# Designing an antibody Fv against Caulobacter ParE

The site on ParE, a plasmid stabilization protein from an unclassified Caulobacter, posed a problem of mixed chemistry. Hydrophobic and aromatic side chains lay among acidic residues, histidines, arginines and a lysine, so a binder had to cover nonpolar surface without leaving buried charges unpaired. All structures and outcomes described here were computed, and none was measured.

Target sequence: MDLTLQARDDIAELLDTSAERFGQISRRRYEALVARVLEDVRVDPRRPGSLARPELGPGTRTYHFRFSRDRGRTDSGAVKSPRHLLVYETPDEHAVLVLRVLHDAMDIEQHVGADSQ

Starting Fv: VH: QVQLVQSGAEVKKPGASVKVSCKASGYTFTDYYINWMRQAPGQGLEWMGWIDPDEGTTTYADKFQGRVTFTLDTSISTAYMELSRLRSDDTAVYYCARDLDGDIPFFGVFEIWGQGTLVTVSS VL: DVVMTQSPLSLPVTLGQPASISCRSSQSLKLYKSLDELHWYLQKPGQSPQLLIYLVSKRASGVPDRFSGSGSGTDFTLKISRVEAEDVGVYYCMQAVQLPLTFGQGTKLEIK

Predicted starting complex, target first:
Amino acid sequence: MDLTLQARDDIAELLDTSAERFGQISRRRYEALVARVLEDVRVDPRRPGSLARPELGPGTRTYHFRFSRDRGRTDSGAVKSPRHLLVYETPDEHAVLVLRVLHDAMDIEQHVGADSQ
Amino acid sequence: QVQLVQSGAEVKKPGASVKVSCKASGYTFTDYYINWMRQAPGQGLEWMGWIDPDEGTTTYADKFQGRVTFTLDTSISTAYMELSRLRSDDTAVYYCARDLDGDIPFFGVFEIWGQGTLVTVSS
Amino acid sequence: DVVMTQSPLSLPVTLGQPASISCRSSQSLKLYKSLDELHWYLQKPGQSPQLLIYLVSKRASGVPDRFSGSGSGTDFTLKISRVEAEDVGVYYCMQAVQLPLTFGQGTKLEIK
């Protein structure tokens, strides 16, 4: 499993924002959730909750963090109501390239394909 | 029927403390932050802070740091706000609030509010 | 702290006419470079605040489509296409991009 530079920057921004606004416990919850989401998608790229998104590109899928919330619980609790999703490619069944980590309120097409329209 | 029901109005003297309760029903209490706001008569809304009912951790607005304490009784799905060393300018309606149905928890989207608790501090 | 400034503070409106309320923040409300954390609340006389619009333009459940929100960055607008008697109250914008969460001063809408 590989992450683009943009996906790594998205994760960093998510974790930093969580710490700044909600403190280090929230950051740790998000770290665990991100790790769980990445592992869940690595093991099964088409797991329940994964959606094919051909309009975002060939072999492109999304996976909402909510589907890994309870399995991403820490000693200090879980992320309350996760609103992020993973955008990734599966060029074959053994390869996952994480493209972005976006908030579900964002226009996904504008952030993945760089489409102006 | 998600509800937040607050305790009744209080009259206090300067220097006293007040403790307002906020009882939640219709949802899993530990899954959502509880926020506290207040509104002085004829004034706007002011955020006081929040508590995480799952962990008991709190964040207080700097203005209230040292005078406000948020606590919980998870066995009865109830949050509490205690404000100490009351002054006449603490006279306000105090509100608890919860996020919109858990869809947007960290954006401060408060769809569910308690009915408010008037605290009057008279000299 | 992020300062939220509303205009006007008092808004008398003729029943059935449009209304517009401005909200300006002292700094950008963008999160993730495209998501503006700006919400609108209505407090009717004698009631608790109620959520009206969230994330600039999303109507809360049960809010009529005559209410709309727009804007980005530091400048935001709430519009009512046709004011009804039930719209009387104080309108607040609120930012949620950083702590402490802060509200505008309020705009009192009245039927003249």

Numbering is sequential along each chain rather than following an antibody scheme. Each mutant was made from the running best and compared with it.

## 1. Heavy-chain G102K

Heavy-chain Gly102, in CDR-H3, grazed target Ser81. The calculation strongly disfavored lysine and gave no reliable binding pose. A positive charge near target Lys80 and Arg83 may have been repelled.

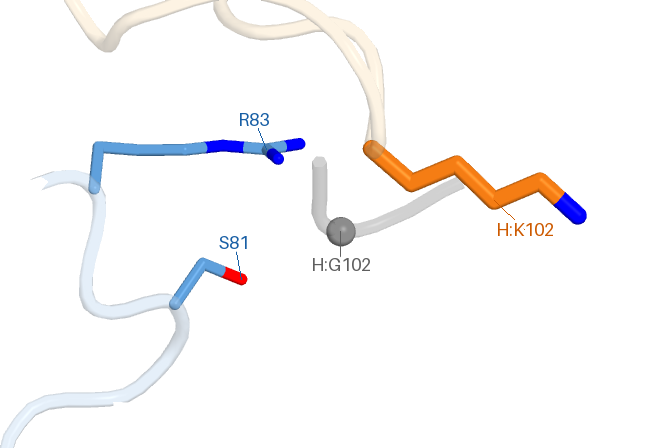
Heavy-chain G102K, with the old residue gray, the new one orange, and target Ser81 and Arg83 blue. In every panel, a dashed line is a polar contact in that particular model; some don't hold up in repeat predictions, and the text doesn't count them.

## 2. Heavy-chain I104F

Heavy-chain Ile104, in CDR-H3, rested against target Arg83. Predicted affinity rose, and this mutant became the running best. The phenylalanine lay among target Leu14, Thr17, Ser18, Tyr30 and His84, probably burying more nonpolar surface. Its neighbors also traded partners: heavy-chain Phe106 moved from target Phe22 to His103, and heavy-chain Phe107 did the reverse.

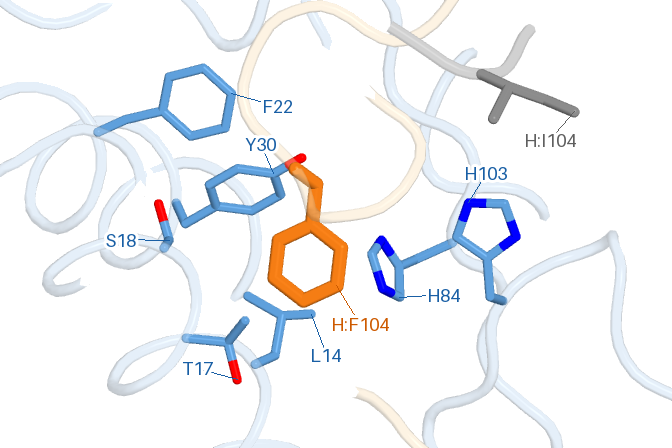
Heavy-chain I104F among target Leu14, Thr17, Ser18, Tyr30 and His84, with the old binder superimposed on the new pose.

## 3. Heavy-chain T57Y and F107Q

Heavy-chain Thr57, in CDR-H2, brushed target Ile25, while heavy-chain Phe107, in CDR-H3, lay against target Arg21 and Phe22. The predicted effect was negative. The tyrosine only skimmed target Phe22, and the glutamine kept both of the old ring's partners. An amide may have suited that surface less well, although neither mutation was tested alone.

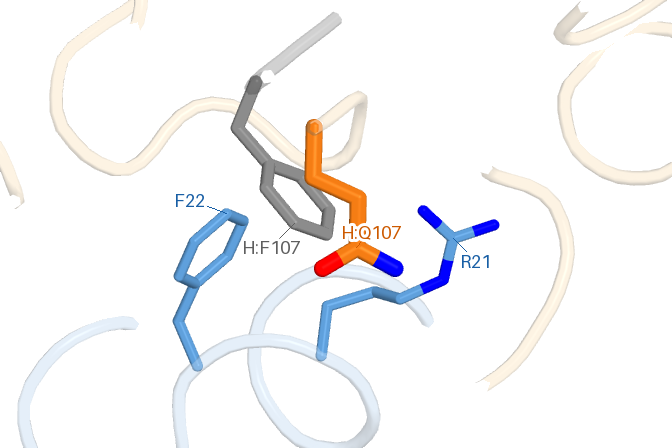
Heavy-chain F107Q beside target Arg21 and Phe22.

## 4. Heavy-chain D31T and F104Y

Heavy-chain Asp31, in CDR-H1, formed a salt bridge with target Arg69, and heavy-chain Phe104 occupied the pocket around target Leu14 and Tyr30. By the model, this mutant was far less likely to bind. No dependable pose emerged. Burying a hydroxyl, removing the salt bridge, or both could have been responsible.

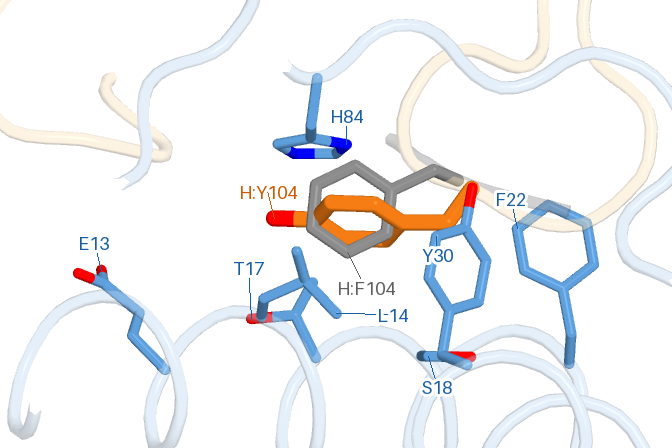
Heavy-chain F104Y with target Leu14, Thr17, Phe22, Tyr30 and His84.

## 5. Heavy-chain F104I and F107Y

Heavy-chain Phe104 sat in its pocket, with heavy-chain Phe107 covering target Arg21 and Phe22. Predicted affinity fell sharply, and the complex could not be placed with confidence. The starting design had found a pose with the same isoleucine, so the added hydroxyl may have compounded the loss of the pocket ring.

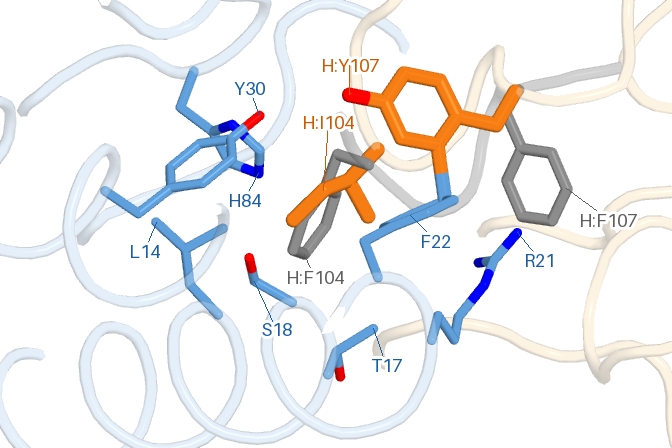
Heavy-chain F104I and F107Y with target Leu14, Arg21, Phe22, Tyr30 and His84.

## 6. Light-chain L35F

Light-chain Leu35, in CDR-L1, contacted target Met106. The predicted effect was about neutral, and the mutation was not retained. The ring also reached target His103 and Ala105, but that broader contact brought no evident benefit.

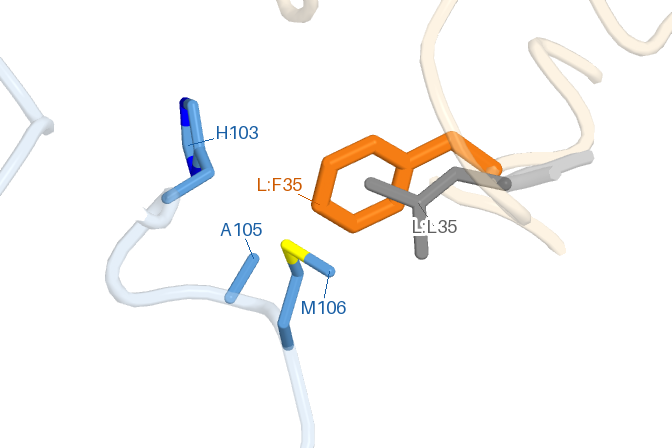
Light-chain L35F beside target His103, Ala105 and Met106.

## 7. Heavy-chain P53E and light-chain Y32G

Heavy-chain Pro53, in CDR-H2, lightly touched target Lys80. Light-chain Tyr32, in CDR-L1, leaned on target Glu13 and hydrogen-bonded to target His84. The pair was strongly disfavored by the calculation, which found no trustworthy pose. Glycine removed both ring and hydroxyl, and replacing the proline may also have loosened CDR-H2.

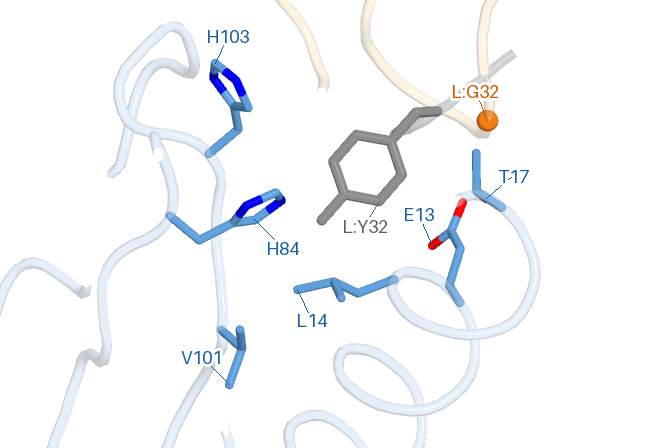
Light-chain Y32G near target Glu13, Thr17, His84 and His103, with the mutant superimposed on the earlier pose.

## 8. Heavy-chain P105L and light-chain S34D

Heavy-chain Pro105, in CDR-H3, just reached target Arg21, and light-chain Ser34, in CDR-L1, had no consistent partner. The mutations were expected to enhance affinity, and both entered the running best. The leucine met target His103, while the aspartate remained unengaged. Heavy-chain Asp103 gained contact with target Arg83 and a hydrogen bond to target His103, and the heavy-chain Phe104 backbone bonded to target Arg21. Removing proline may have let the loop settle, though the aspartate's share was unresolved.

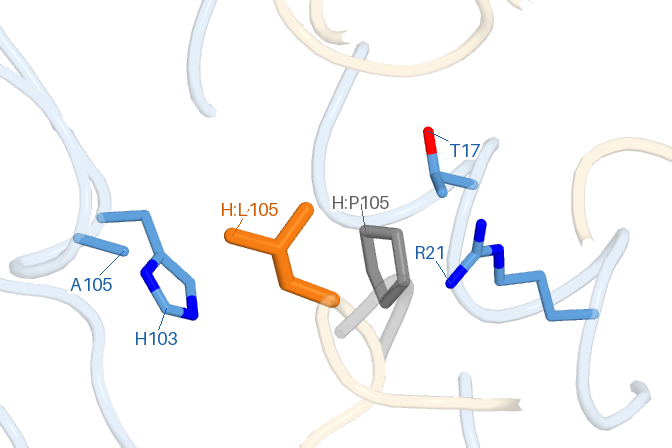
Heavy-chain P105L with target Thr17, Arg21, His103 and Ala105.

## 9. Light-chain K33R and E37D

In CDR-L1, light-chain Lys33 formed salt bridges with target Asp10 and Glu13, and light-chain Glu37 formed one with target Arg21. Predicted affinity fell. All these bridges survived, but the arginine lacked the lysine's packing and backbone hydrogen bond with target Glu13. Side-chain length and shape apparently mattered at one or both positions.

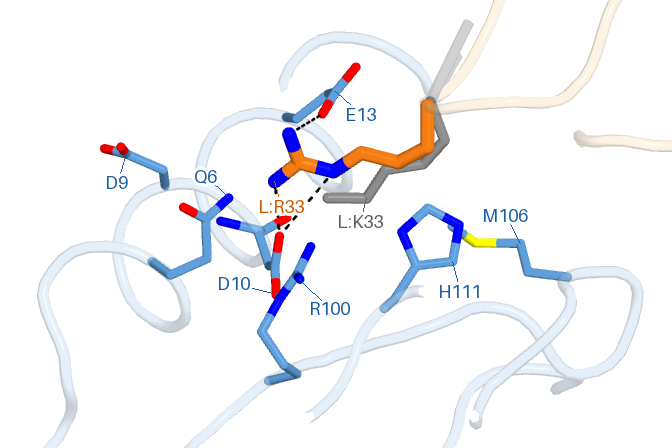
Light-chain K33R near target Asp10, Glu13, Arg100 and Met106.

## 10. Heavy-chain D103T

Heavy-chain Asp103, in CDR-H3, lay against target Arg83 and His103 and hydrogen-bonded to the latter. The calculation disfavored threonine. It instead bonded to target Tyr30 and touched target Lys80, while heavy-chain Phe104 lost contact with target Phe22. A carboxylate probably suited this basic neighborhood better than a branched, neutral side chain.

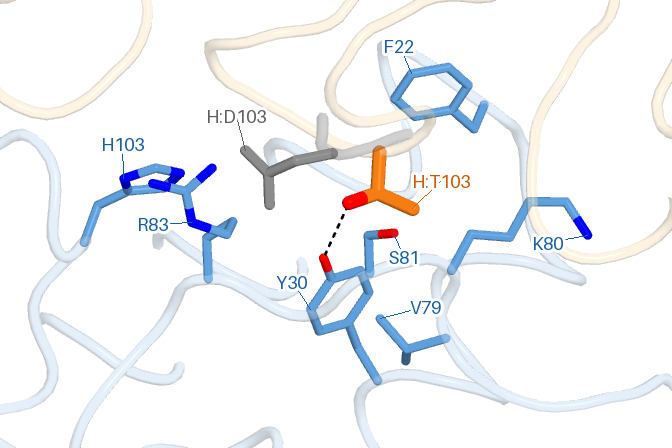
Heavy-chain D103T with target Tyr30, Lys80, Arg83 and His103.

## 11. Heavy-chain Y32P and F104L

Heavy-chain Tyr32, in CDR-H1, made marginal contact with target Lys80, while heavy-chain Phe104 touched target Leu14, Thr17, Phe22, Tyr30 and His84. The predicted effect was strongly negative. Leucine retained those partners but not the backbone bond to target Arg21, and proline made no lasting contact. The leucine may have filled the pocket less completely, or the proline may have distorted CDR-H1.

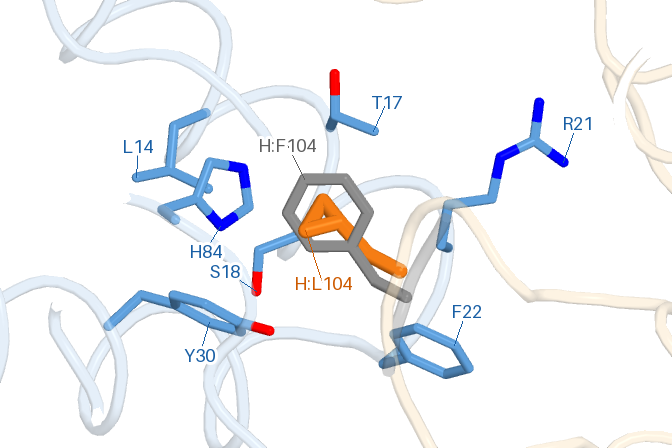
Heavy-chain F104L among target Leu14, Thr17, Arg21, Phe22, Tyr30 and His84.

## 12. Heavy-chain D101F and L105D

Heavy-chain Asp101, in CDR-H3, hydrogen-bonded to target Ser81 and formed a salt bridge with target Arg83. Heavy-chain Leu105 covered target His103. These mutations were expected to reduce affinity. The phenylalanine touched target Arg83 without balancing its charge, and the new aspartate bonded to target His103, while heavy-chain Asp103 lost both those partners. Relocating the acid probably disrupted the loop's polar network.

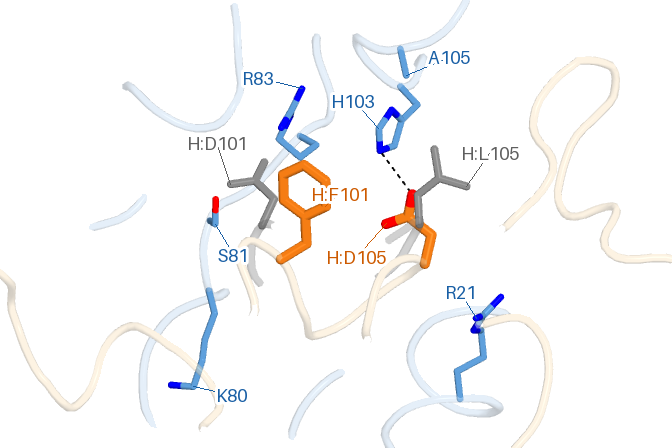
Heavy-chain D101F and L105D with target Ser81, Arg83 and His103.

## 13. Heavy-chain Y33Q and W50A

Heavy-chain Tyr33 (CDR-H1) and Trp50 (CDR-H2) both pressed against target Phe22, and the tyrosine also met target Lys80. The model rated this mutant less likely to bind. Neither replacement held a target contact, and salt bridges to target Arg29 and Arg69 disappeared. Lost aromatic packing was a plausible cause.

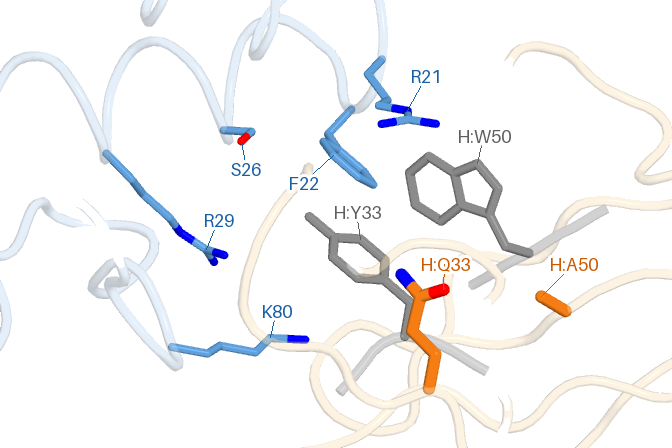
Heavy-chain Y33Q and W50A near target Phe22, Arg29 and Lys80.

## 14. Heavy-chain Y33I and D101E

Heavy-chain Tyr33 contacted target Phe22 and Lys80, and heavy-chain Asp101 held target Ser81 and Arg83. Together the mutations had a negative predicted effect. Isoleucine scarcely reached target Lys80, and glutamate touched target Ser81 without the former hydrogen bonds or salt bridge. The longer acid may have been misaligned, although the missing ring could also explain the result.

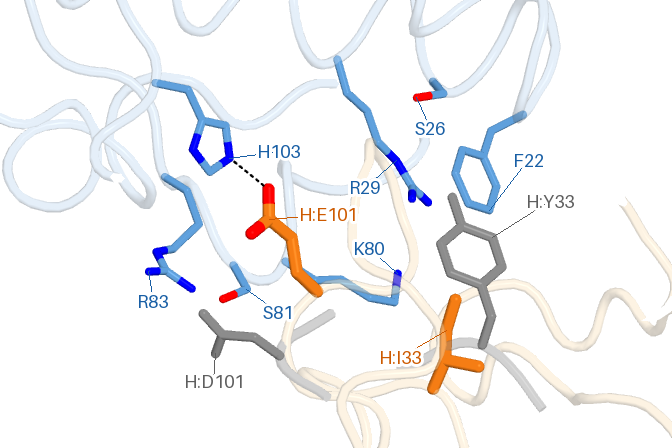
Heavy-chain Y33I and D101E with target Phe22, Lys80, Ser81 and Arg83.

## 15. Heavy-chain G102M and light-chain L35F

Heavy-chain Gly102 made only glancing contact with target Lys80 and Ser81, as did light-chain Leu35 with target Met106. The calculation favored this mutant, making it the running best. Methionine lay against target Lys80, and phenylalanine against target Ala105 and Met106. Added packing presumably outweighed the lost salt bridges from heavy-chain Asp31 and Asp52 to target Arg69 and Arg29. The earlier neutral result for light-chain L35F pointed toward the methionine, but came from a different background.

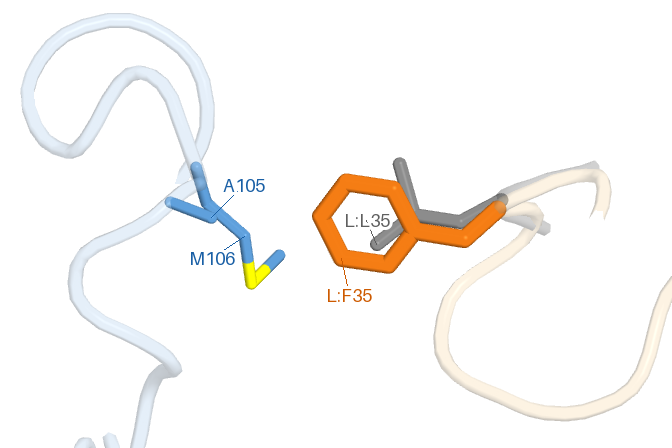
Light-chain L35F beside target Ala105 and Met106.

## 16. Heavy-chain D103Q and light-chain K33F

Heavy-chain Asp103 hydrogen-bonded to target Tyr30 and His103, and light-chain Lys33 paired with target Asp10 and Glu13. Predicted affinity fell steeply, leaving no credible pose. Each mutation removed a charge that faced opposite charges on the target, and either loss could have contributed.

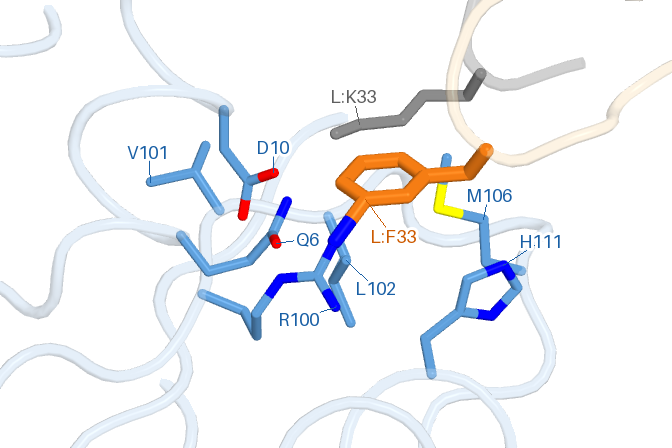
Light-chain K33F near target Asp10, Arg100 and Met106.

## The final design and what ParE asked of it

Mutant 15 was the overall best, carrying heavy-chain G102M, I104F and P105L with light-chain S34D and L35F. The calculation favored it strongly over the start, with moderate confidence in its interface.

Final Fv: VH: QVQLVQSGAEVKKPGASVKVSCKASGYTFTDYYINWMRQAPGQGLEWMGWIDPDEGTTTYADKFQGRVTFTLDTSISTAYMELSRLRSDDTAVYYCARDLDMDFLFFGVFEIWGQGTLVTVSS VL: DVVMTQSPLSLPVTLGQPASISCRSSQSLKLYKDFDELHWYLQKPGQSPQLLIYLVSKRASGVPDRFSGSGSGTDFTLKISRVEAEDVGVYYCMQAVQLPLTFGQGTKLEIK

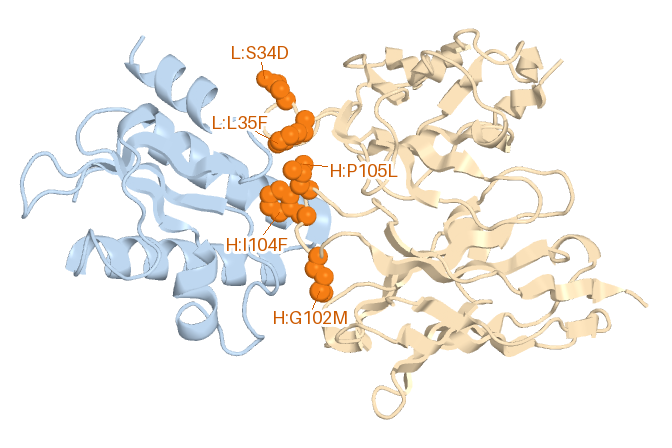
The final complex, with the target pale blue, the binder pale orange and side chains that differ from the start as orange spheres.

The predictions favored an interface centered on CDR-H3, with heavy-chain Phe104 in the pocket lined by target Leu14, Thr17, Phe22, Tyr30 and His84. This was the only gain traced to a single mutation. Tyrosine, isoleucine and leucine there were strongly disfavored, each alongside a second change.

Around that ring, the favored designs placed nonpolar side chains: heavy-chain Tyr33, Trp50 and Phe107 on target Phe22, heavy-chain Leu105 on target His103, and heavy-chain Met102 on target Lys80. Either leucine or phenylalanine served at light-chain position 35.

The model also preferred locally matched charges. Heavy-chain Asp101 and Asp103 supplied short acids near target Arg83, light-chain Glu37 met target Arg21, and light-chain Lys33 met target Asp10 and Glu13. Light-chain Tyr32 added a hydrogen bond to target His84.

The predictions argued against lysine at heavy-chain position 102 and threonine at heavy-chain position 103. With less certainty, because the mutations came in pairs, they also argued against removing interface aromatics or reshaping salt-bridging side chains, even when charge was conserved.